# Side-chain swaps in a nanobody against dihydrofolate reductase

The target is dihydrofolate reductase from Actinomycetes, possibly one domain of it: MKVVAIAAVADNGVIGSGQEMLWHISADFRRFKAVTMGHTLVFGRRTFEQVGKLPGRRHIICTRDPHWSHEGVDVATSLCQAVEMAREAGEEICFVAGGGQIYADAFELCDELDITEVHQSPNGAVRFPAIDPAVWVEVRREPRDGFDFVGYRRRA

The starting nanobody, numbered sequentially along its chain: QVQLVESGGGLVQAGGSLRLSCAASGSIRSIHIMGWYRQAPGKERELVAAILRLGGSTYYADSVKGRFTISRDNAKNTVYLQMNSLKPEDTAVYYCAALKYYEGDPYWGQGTQVTVSS

This is the structural model for those sequences.
């Protein structure tokens, strides 16, 4: 099973928001839907409560609250547990879709990063982990107007 | 499941003002972003302004910064576009749009014509 972090990240490392950053990229949303359709999405509870259920995808929601539940989603108490639930189910790909703490927890487990690099530097407190070029190799870049779609693979 | 109804378009002299309204109904809790796009004849539809449905952060295209203001009314599920210092190049059909995170296509209103004469 391949573990992939999928995120939109500004030039200054800021990711989408607990501060409700407006980056209005229909192409990014369309690509996210196309890439993740039929696969598993892992969210933190707070991000899931903002995003909601996305059709055609399995949801595993990370929370430490043992009493939290939601119709039609699976619940994990840690990111590691969420990844193992997807692996045990025979999933080909497990997408880690945020938020910030979930990306931080997942980063060592990821085989690939699917990043939309947004060419803005907004204010924000929540940041994606540093993509160290000693660890991560850029393997794909698709330039667009104001952003790039970028793939990274972990160095062997 | 989301319906958007625009109003407030019309004919105005250059330098004048108009206020557009967009009333949202239906499954609006799933909507994260509301905004205004415009389409001039023979051109592609372009984003003009956007606002988060909750929290109130805003975005403006460079061509309208300082002249246009997007706002919302919490009680009426309505988004407004105040257009000041209008120019002939602002002439277009203005569309209200609503987006969910990670859904590729917006919900669209019917559009309202704005015509700015010299």

All structures and binding outcomes here are computational estimates, and none has been measured.

## CDR3 and CDR1

Binder Tyr102, in CDR3, rests against target Phe29, Phe32, Val51 and Leu54. Is Tyr102→Leu a predicted improvement or a regression over the starting design, our first reference?

Neither; it performs on par and is not kept. Leucine holds those contacts and adds target Phe43, while a shift in pose trades binder His32's hydrogen bond for contact with target Phe29. This greasy pocket apparently accepts a sizeable aliphatic side chain too.

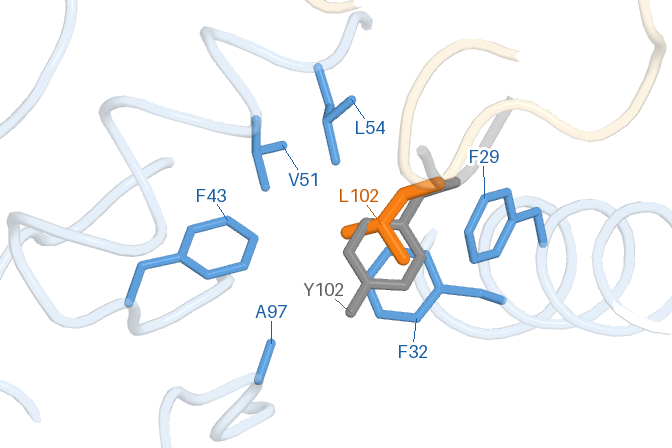
Tyr102→Leu near target Phe29, Phe32, Phe43, Val51 and Leu54, with the old side chain gray, the new one orange and target residues blue. These views use one predicted model apiece and draw its polar contacts as dashes; the description keeps to bonds found in a majority of the models.

Binder Gly104, in CDR3, only grazes target Ser26, Phe29 and Arg30. Does Gly104→Ala leave predicted affinity intact?

Yes, and the reference stands. Alanine settles against target Phe29 and Arg30, but the pose moves and binder His32 loses its hydrogen bond. Gain and loss may cancel.

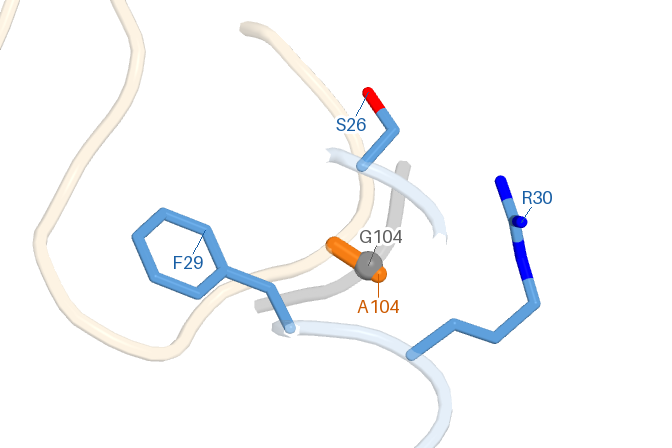
Gly104→Ala beside target Ser26, Phe29 and Arg30.

Binder His32, in CDR1, hydrogen-bonds to the backbone of target Gln50, and binder Tyr102 occupies the greasy pocket. With His32→Ser + Tyr102→Val, is the binder predicted to become less sticky?

Yes, so the variant is dropped. No reliable pose emerges. Both side chains shrink and may no longer reach their partners, though neither can be blamed alone.

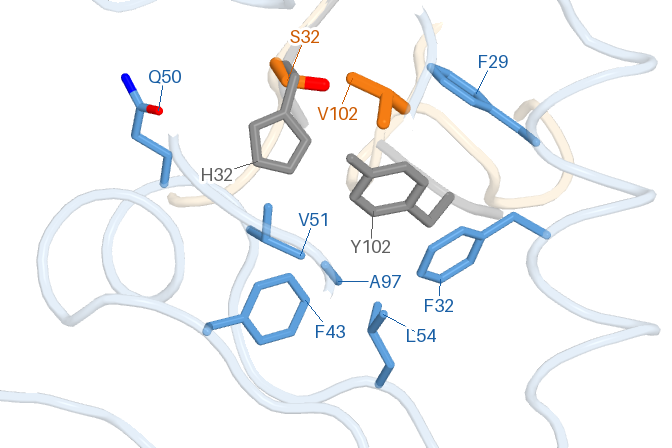
His32→Ser + Tyr102→Val laid onto the earlier pose, near target Phe29, Phe32, Gln50 and Val51.

## CDR2 and the neighboring loops

Binder Leu54, in CDR2, just brushes target Glu20. Is it true that Leu54→Met would leave modelled binding unaffected?

Yes, essentially, and leucine stays. Methionine finds no lasting partner, although binder Ser57 gains contact with target Gln19, and binder Tyr102 with target Phe43. Exchanging hydrophobic side chains this far out probably matters little.

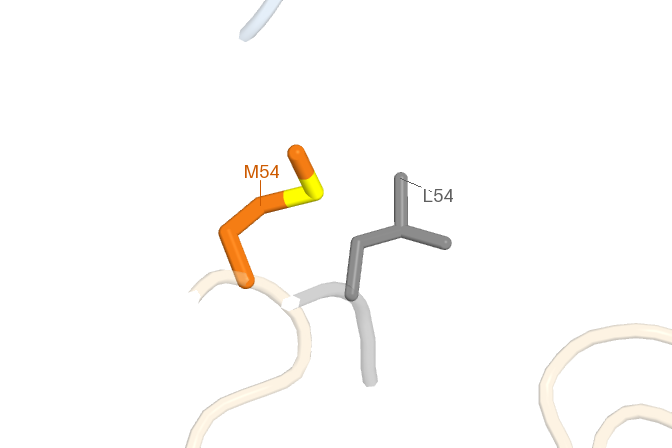
Leu54→Met, with no target residue close enough to draw.

Binder Ile33 lies against target Leu22, His24 and Phe29, and binder Ser57 against target Leu22. Binder Leu99 and Gly104 lightly touch the target's Ser26 helix. Is predicted binding worse or better with Ile33→Tyr + Ser57→Arg + Leu99→Arg + Gly104→Tyr?

Worse, and the variant is set aside. Its placement on the target is uncertain. Four larger side chains, two of them charged, may crowd the interface.

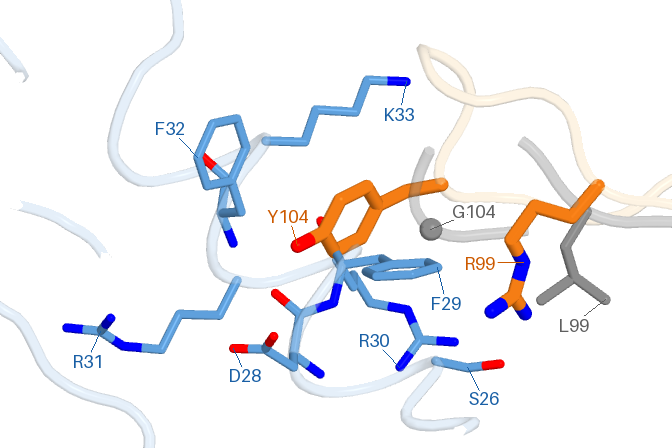
Leu99→Arg and Gly104→Tyr laid onto the earlier pose, near target Ser26, Phe29, Arg30 and Lys33.

The reference still has binder Leu54 skimming target Glu20. Is Leu54→Ser a predicted improvement or a regression?

An improvement, and it becomes the reference. Serine has no consistent contact, but the pose shifts. Binder Gly104 gains a backbone hydrogen bond to target Arg30, and binder Tyr102 reaches target Phe43. Binder His32 leaves target Gln50 for Phe29. A small polar residue may suit this exposed spot, but the contacts do not explain the shift.

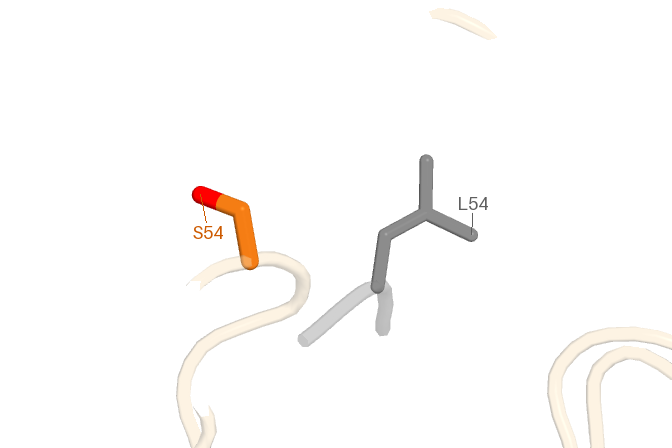
Leu54→Ser, with no target residue near enough to show.

## CDR1 at the target's helix

Binder His32 now leans on target Ile25 and Phe29. Does His32→Tyr leave predicted affinity intact?

No, it actually increases, and the swap is carried forward. Tyrosine keeps both contacts and hydrogen-bonds to the backbone of target Gly18, while binder Ile33 slips off target Leu22. The longer aromatic side chain probably suits a hydrophobic surface with a polar edge.

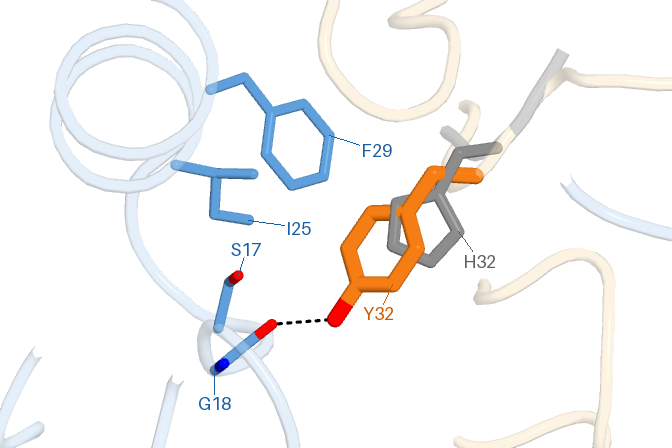
His32→Tyr among target Ser17, Gly18, Ile25 and Phe29.

## Along CDR3 and its flanks

Binder Tyr59 touches target Glu20. Binder Leu99 covers target Leu22, Ile25 and Phe29, and binder Pro106 also meets Leu22. Binder Gly104's backbone hydrogen-bonds to target Ser26 and Arg30. Does Tyr59→Leu + Leu99→Asn + Gly104→Arg + Pro106→Ile make the binder less sticky in the model?

Yes, far less, and the reference holds. No dependable pose is found. Plausible causes are polar asparagine on a hydrophobic patch and bulky arginine beside the target's own Arg30.

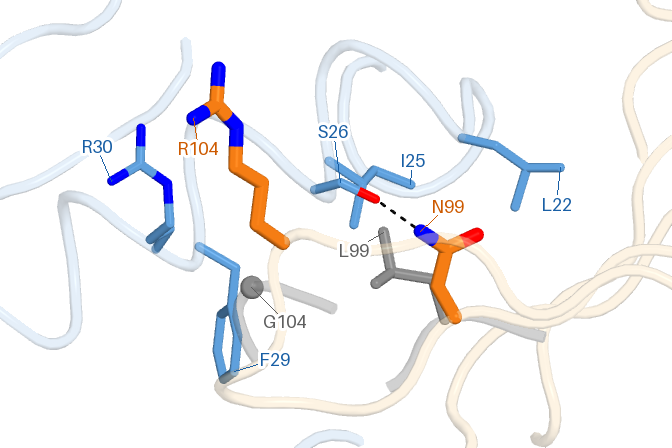
Leu99→Asn and Gly104→Arg near target Leu22, Ile25, Ser26, Phe29 and Arg30.

Binder Tyr101, in CDR3, lies across target Gln50 and Val51. Is it true that Tyr101→Val would leave predicted binding unaffected?

No, it drops, so tyrosine stays. Valine reaches only target Val51, and binder Leu99 loses target Leu22. A broad ring seems to cover this surface better than a short branched side chain.

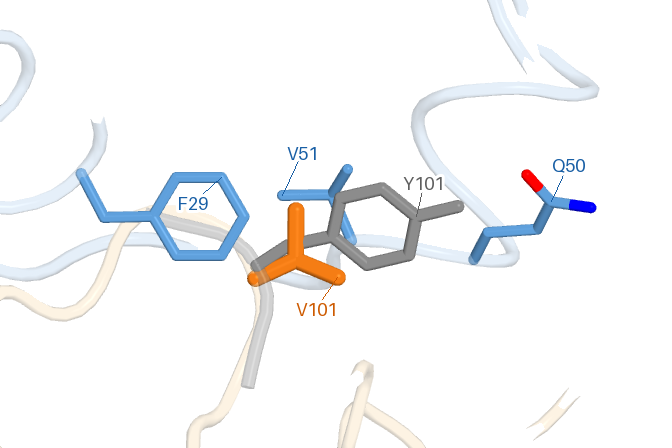
Tyr101→Val near target Phe29, Gln50 and Val51.

Binder Ile33 grazes target Gln19, Leu22 and Ile25, and binder Lys100 grazes target Phe29. Binder Gly104 bonds to target Ser26 and Arg30, while binder Pro106 sits on target Leu22. Is computed binding worse or better with Ile33→Leu + Lys100→Arg + Gly104→Arg + Pro106→Val?

Much worse, and nothing is kept. The model cannot place this variant with confidence. Arginine at 104 is again a suspect, since it may push the loop off the helix, but it is not tested alone.

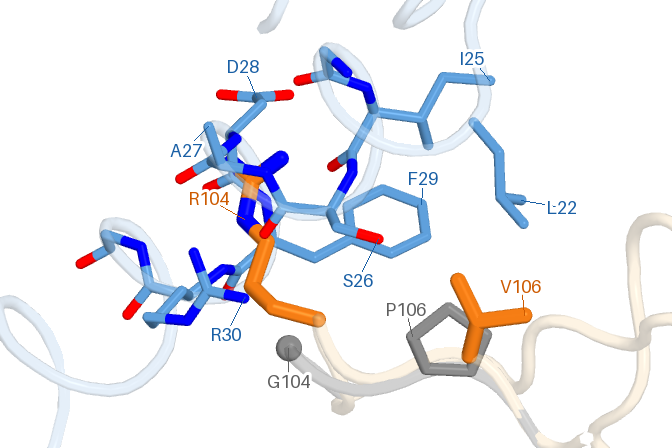
Gly104→Arg and Pro106→Val laid onto the earlier pose, near target Leu22, Ser26, Phe29 and Arg30.

Binder Thr58 has no regular partner, and binder Lys100 scarcely meets target Phe29. Binder Tyr102 fills the pocket around target Phe32 and Phe43, and binder Gly104 holds target Ser26 and Arg30. Is Thr58→Asn + Lys100→Trp + Tyr102→Ile + Gly104→Asp a predicted improvement or a regression?

A large regression, with no trustworthy pose, so the reference remains. Aspartate might seem a natural partner for target Arg30, but there may be no room for it. The other swaps could also be responsible.

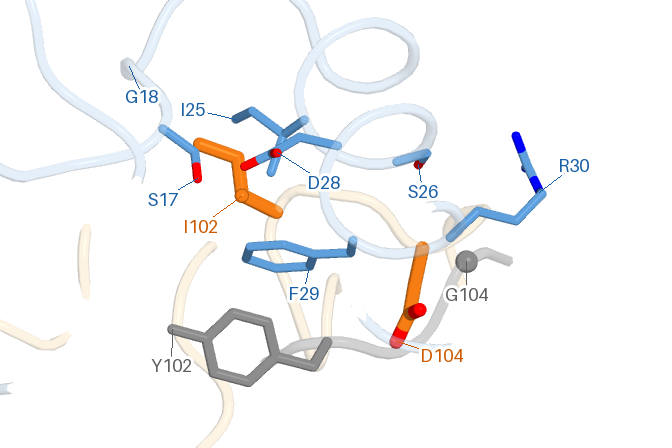
Tyr102→Ile and Gly104→Asp laid onto the earlier pose, near target Ile25, Ser26, Phe29 and Arg30.

## Around target Gln50 and Val51

Binder Ser30 touches target Val51, binder Ser54 now hydrogen-bonds to target Gln50, and binder Tyr101 covers both. Binder Gly104 bonds to target Ser26 and Arg30. Does Ser30→Asn + Ser54→Leu + Tyr101→Arg + Gly104→Ala leave expected affinity intact?

No, it drops, and the variant is discarded. Asparagine gains a hydrogen bond to target Val51's backbone, but leucine loses the one to Gln50. Arginine meets target Phe29 and Val51 but not Gln50, and alanine keeps the Ser26 bond while only leaning on Arg30. The lost bonds may outweigh the gains.

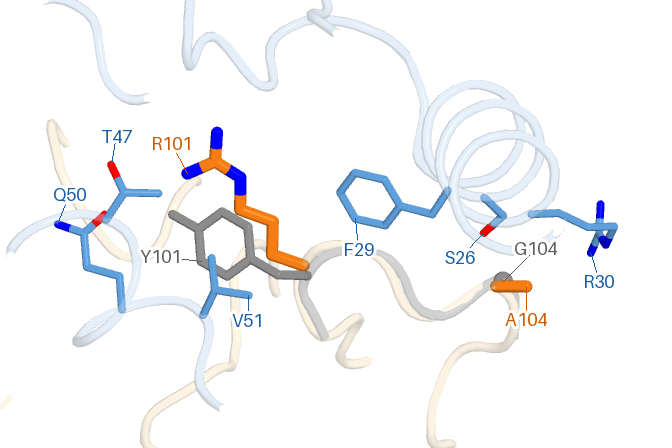
Tyr101→Arg and Gly104→Ala near target Ser26, Phe29, Arg30, Gln50 and Val51.

Binder Tyr32 contacts target Gly18, Ile25 and Phe29, and binder Leu52 contacts target Gln19. Binder Tyr101 covers target Gln50 and Val51, with binder Tyr102 in the adjoining pocket. With Tyr32→Leu + Leu52→Thr + Tyr101→Thr + Tyr102→Asn, is the binder expected to be less sticky?

Yes, by a wide margin, and the reference is unchanged. No convincing pose appears. Removing three aromatic rings at once probably strips away much of the hydrophobic contact.

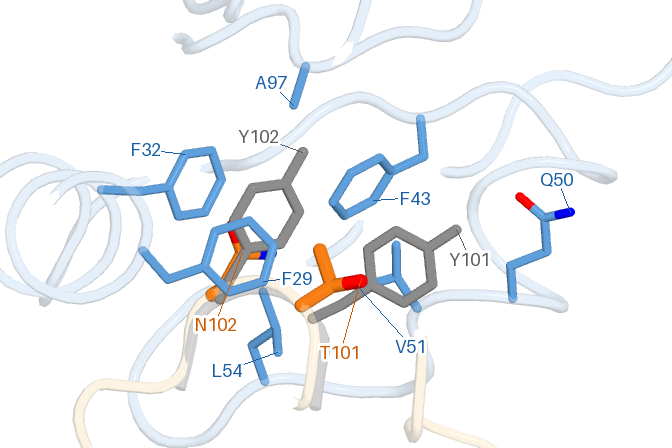
Tyr101→Thr and Tyr102→Asn laid onto the earlier pose, near target Phe29, Phe32, Phe43, Gln50 and Val51.

Binder Leu99 rests on target Leu22, Ile25 and Phe29, and binder Tyr101 on target Gln50 and Val51. Is it true that Leu99→Asn + Tyr101→Ser would leave modelled binding unaffected?

No, it falls steeply, and both swaps are left behind. The pose is unresolved. Small polar side chains likely match these largely nonpolar surfaces poorly.

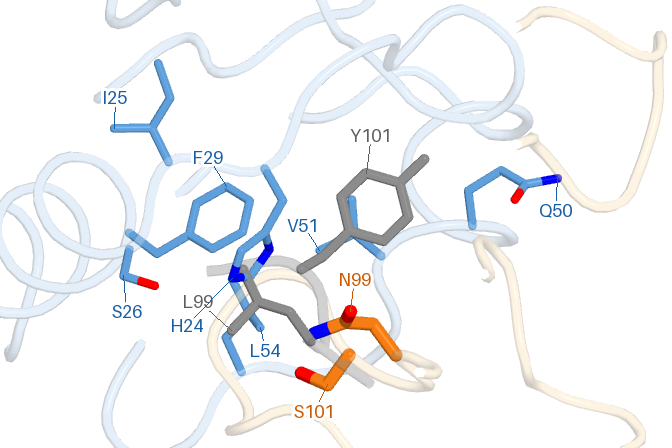
Leu99→Asn + Tyr101→Ser near target Ile25, Phe29, Gln50 and Val51.

## The target's Gln19 to Phe29 stretch

Binder Tyr59 meets target Glu20, and binder Pro106 meets target Leu22. Binder Leu99 lies on target Leu22, Ile25 and Phe29, and binder Tyr101 on target Gln50 and Val51. Is predicted binding worse or better with Tyr59→His + Leu99→Ile + Tyr101→Trp + Pro106→Ile?

Better, and all four enter the reference. Those contacts all survive, both isoleucines add target Ser26, and tryptophan adds target Phe29. Fuller hydrophobic packing is the likely reason, though no single swap can take the credit.

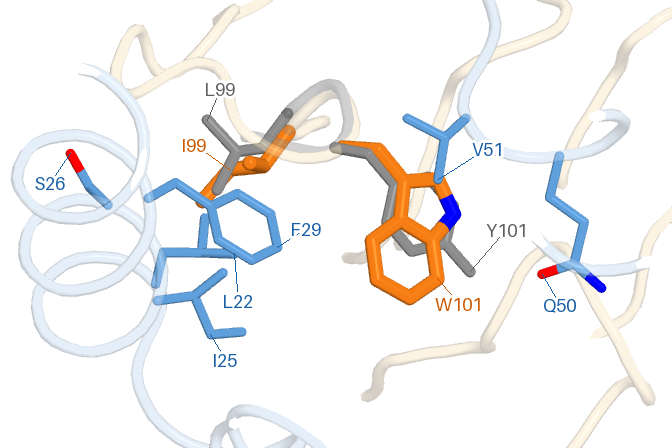
Leu99→Ile and Tyr101→Trp among target Leu22, Ile25, Ser26, Phe29, Gln50 and Val51.

Binder Ser30, in CDR1, now only brushes target Gln50 and Val51, while binder Leu52, in CDR2, lies against target Gln19. Is Ser30→Thr + Leu52→Tyr a predicted improvement or a regression?

An improvement, and both are kept. Threonine packs against target Val51, and tyrosine hydrogen-bonds to target Gln19's backbone. Binder Tyr32 loses its bond to target Gly18, binder Ile33 leaves target Gln19, and binder Trp101 leaves target Phe29. The new contacts presumably outweigh these losses, but the two swaps cannot be separated.

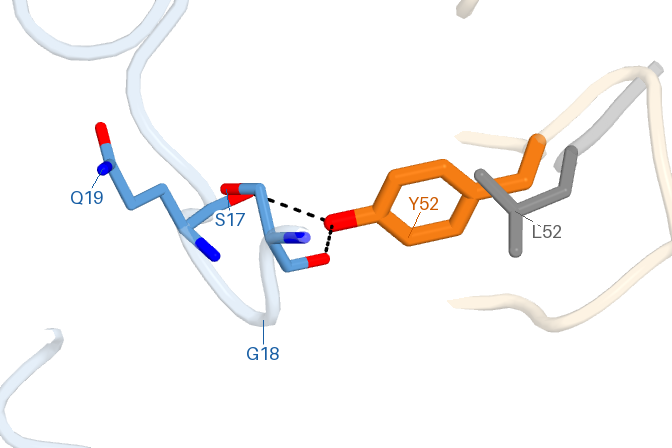
Leu52→Tyr beside target Ser17, Gly18 and Gln19.

## What this target wants

That variant is the best overall, with a confidently modelled interface and far better predicted binding than the start: QVQLVESGGGLVQAGGSLRLSCAASGSIRTIYIMGWYRQAPGKERELVAAIYRSGGSTHYADSVKGRFTISRDNAKNTVYLQMNSLKPEDTAVYYCAAIKWYEGDIYWGQGTQVTVSS

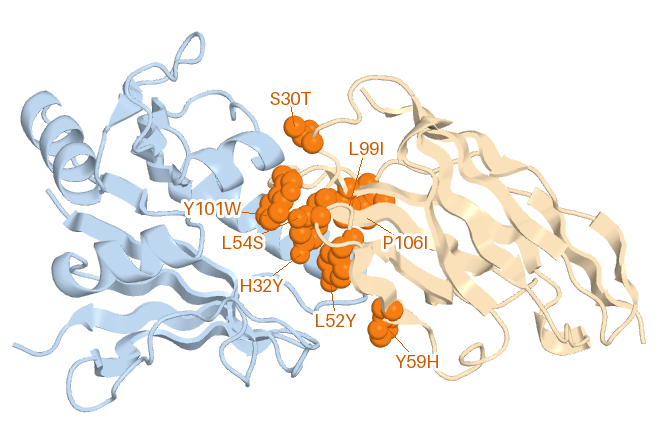
The final complex, with the target pale blue, the binder pale orange and side chains that differ from the start as orange spheres.

The predictions favor a hydrophobic core built mostly from CDR3. Binder position 102 suits a sizeable side chain in the pocket of target Phe29, Phe32, Phe43, Val51 and Leu54. Tyrosine serves, and leucine matched it in the starting design. Position 101 favors a broad aromatic over target Gln50 and Val51. Aliphatic residues at 99 and 106 cover target Leu22 and Ser26, while CDR1 Tyr32 lies on target Ile25 and Phe29.

Polar contacts surround this core. Binder Gly104's backbone bonds to target Ser26 and Arg30, and binder Asp105 forms a salt bridge with that arginine. Binder Ser54 bonds to target Gln50, while binder Arg29, Tyr52 and framework Tyr37 bond to the target's backbone.

The predictions argue against shrinking position 101. They also disfavor polar residues at 99 or 102 and anything larger than alanine at 104, although those swaps appear only in combination with others.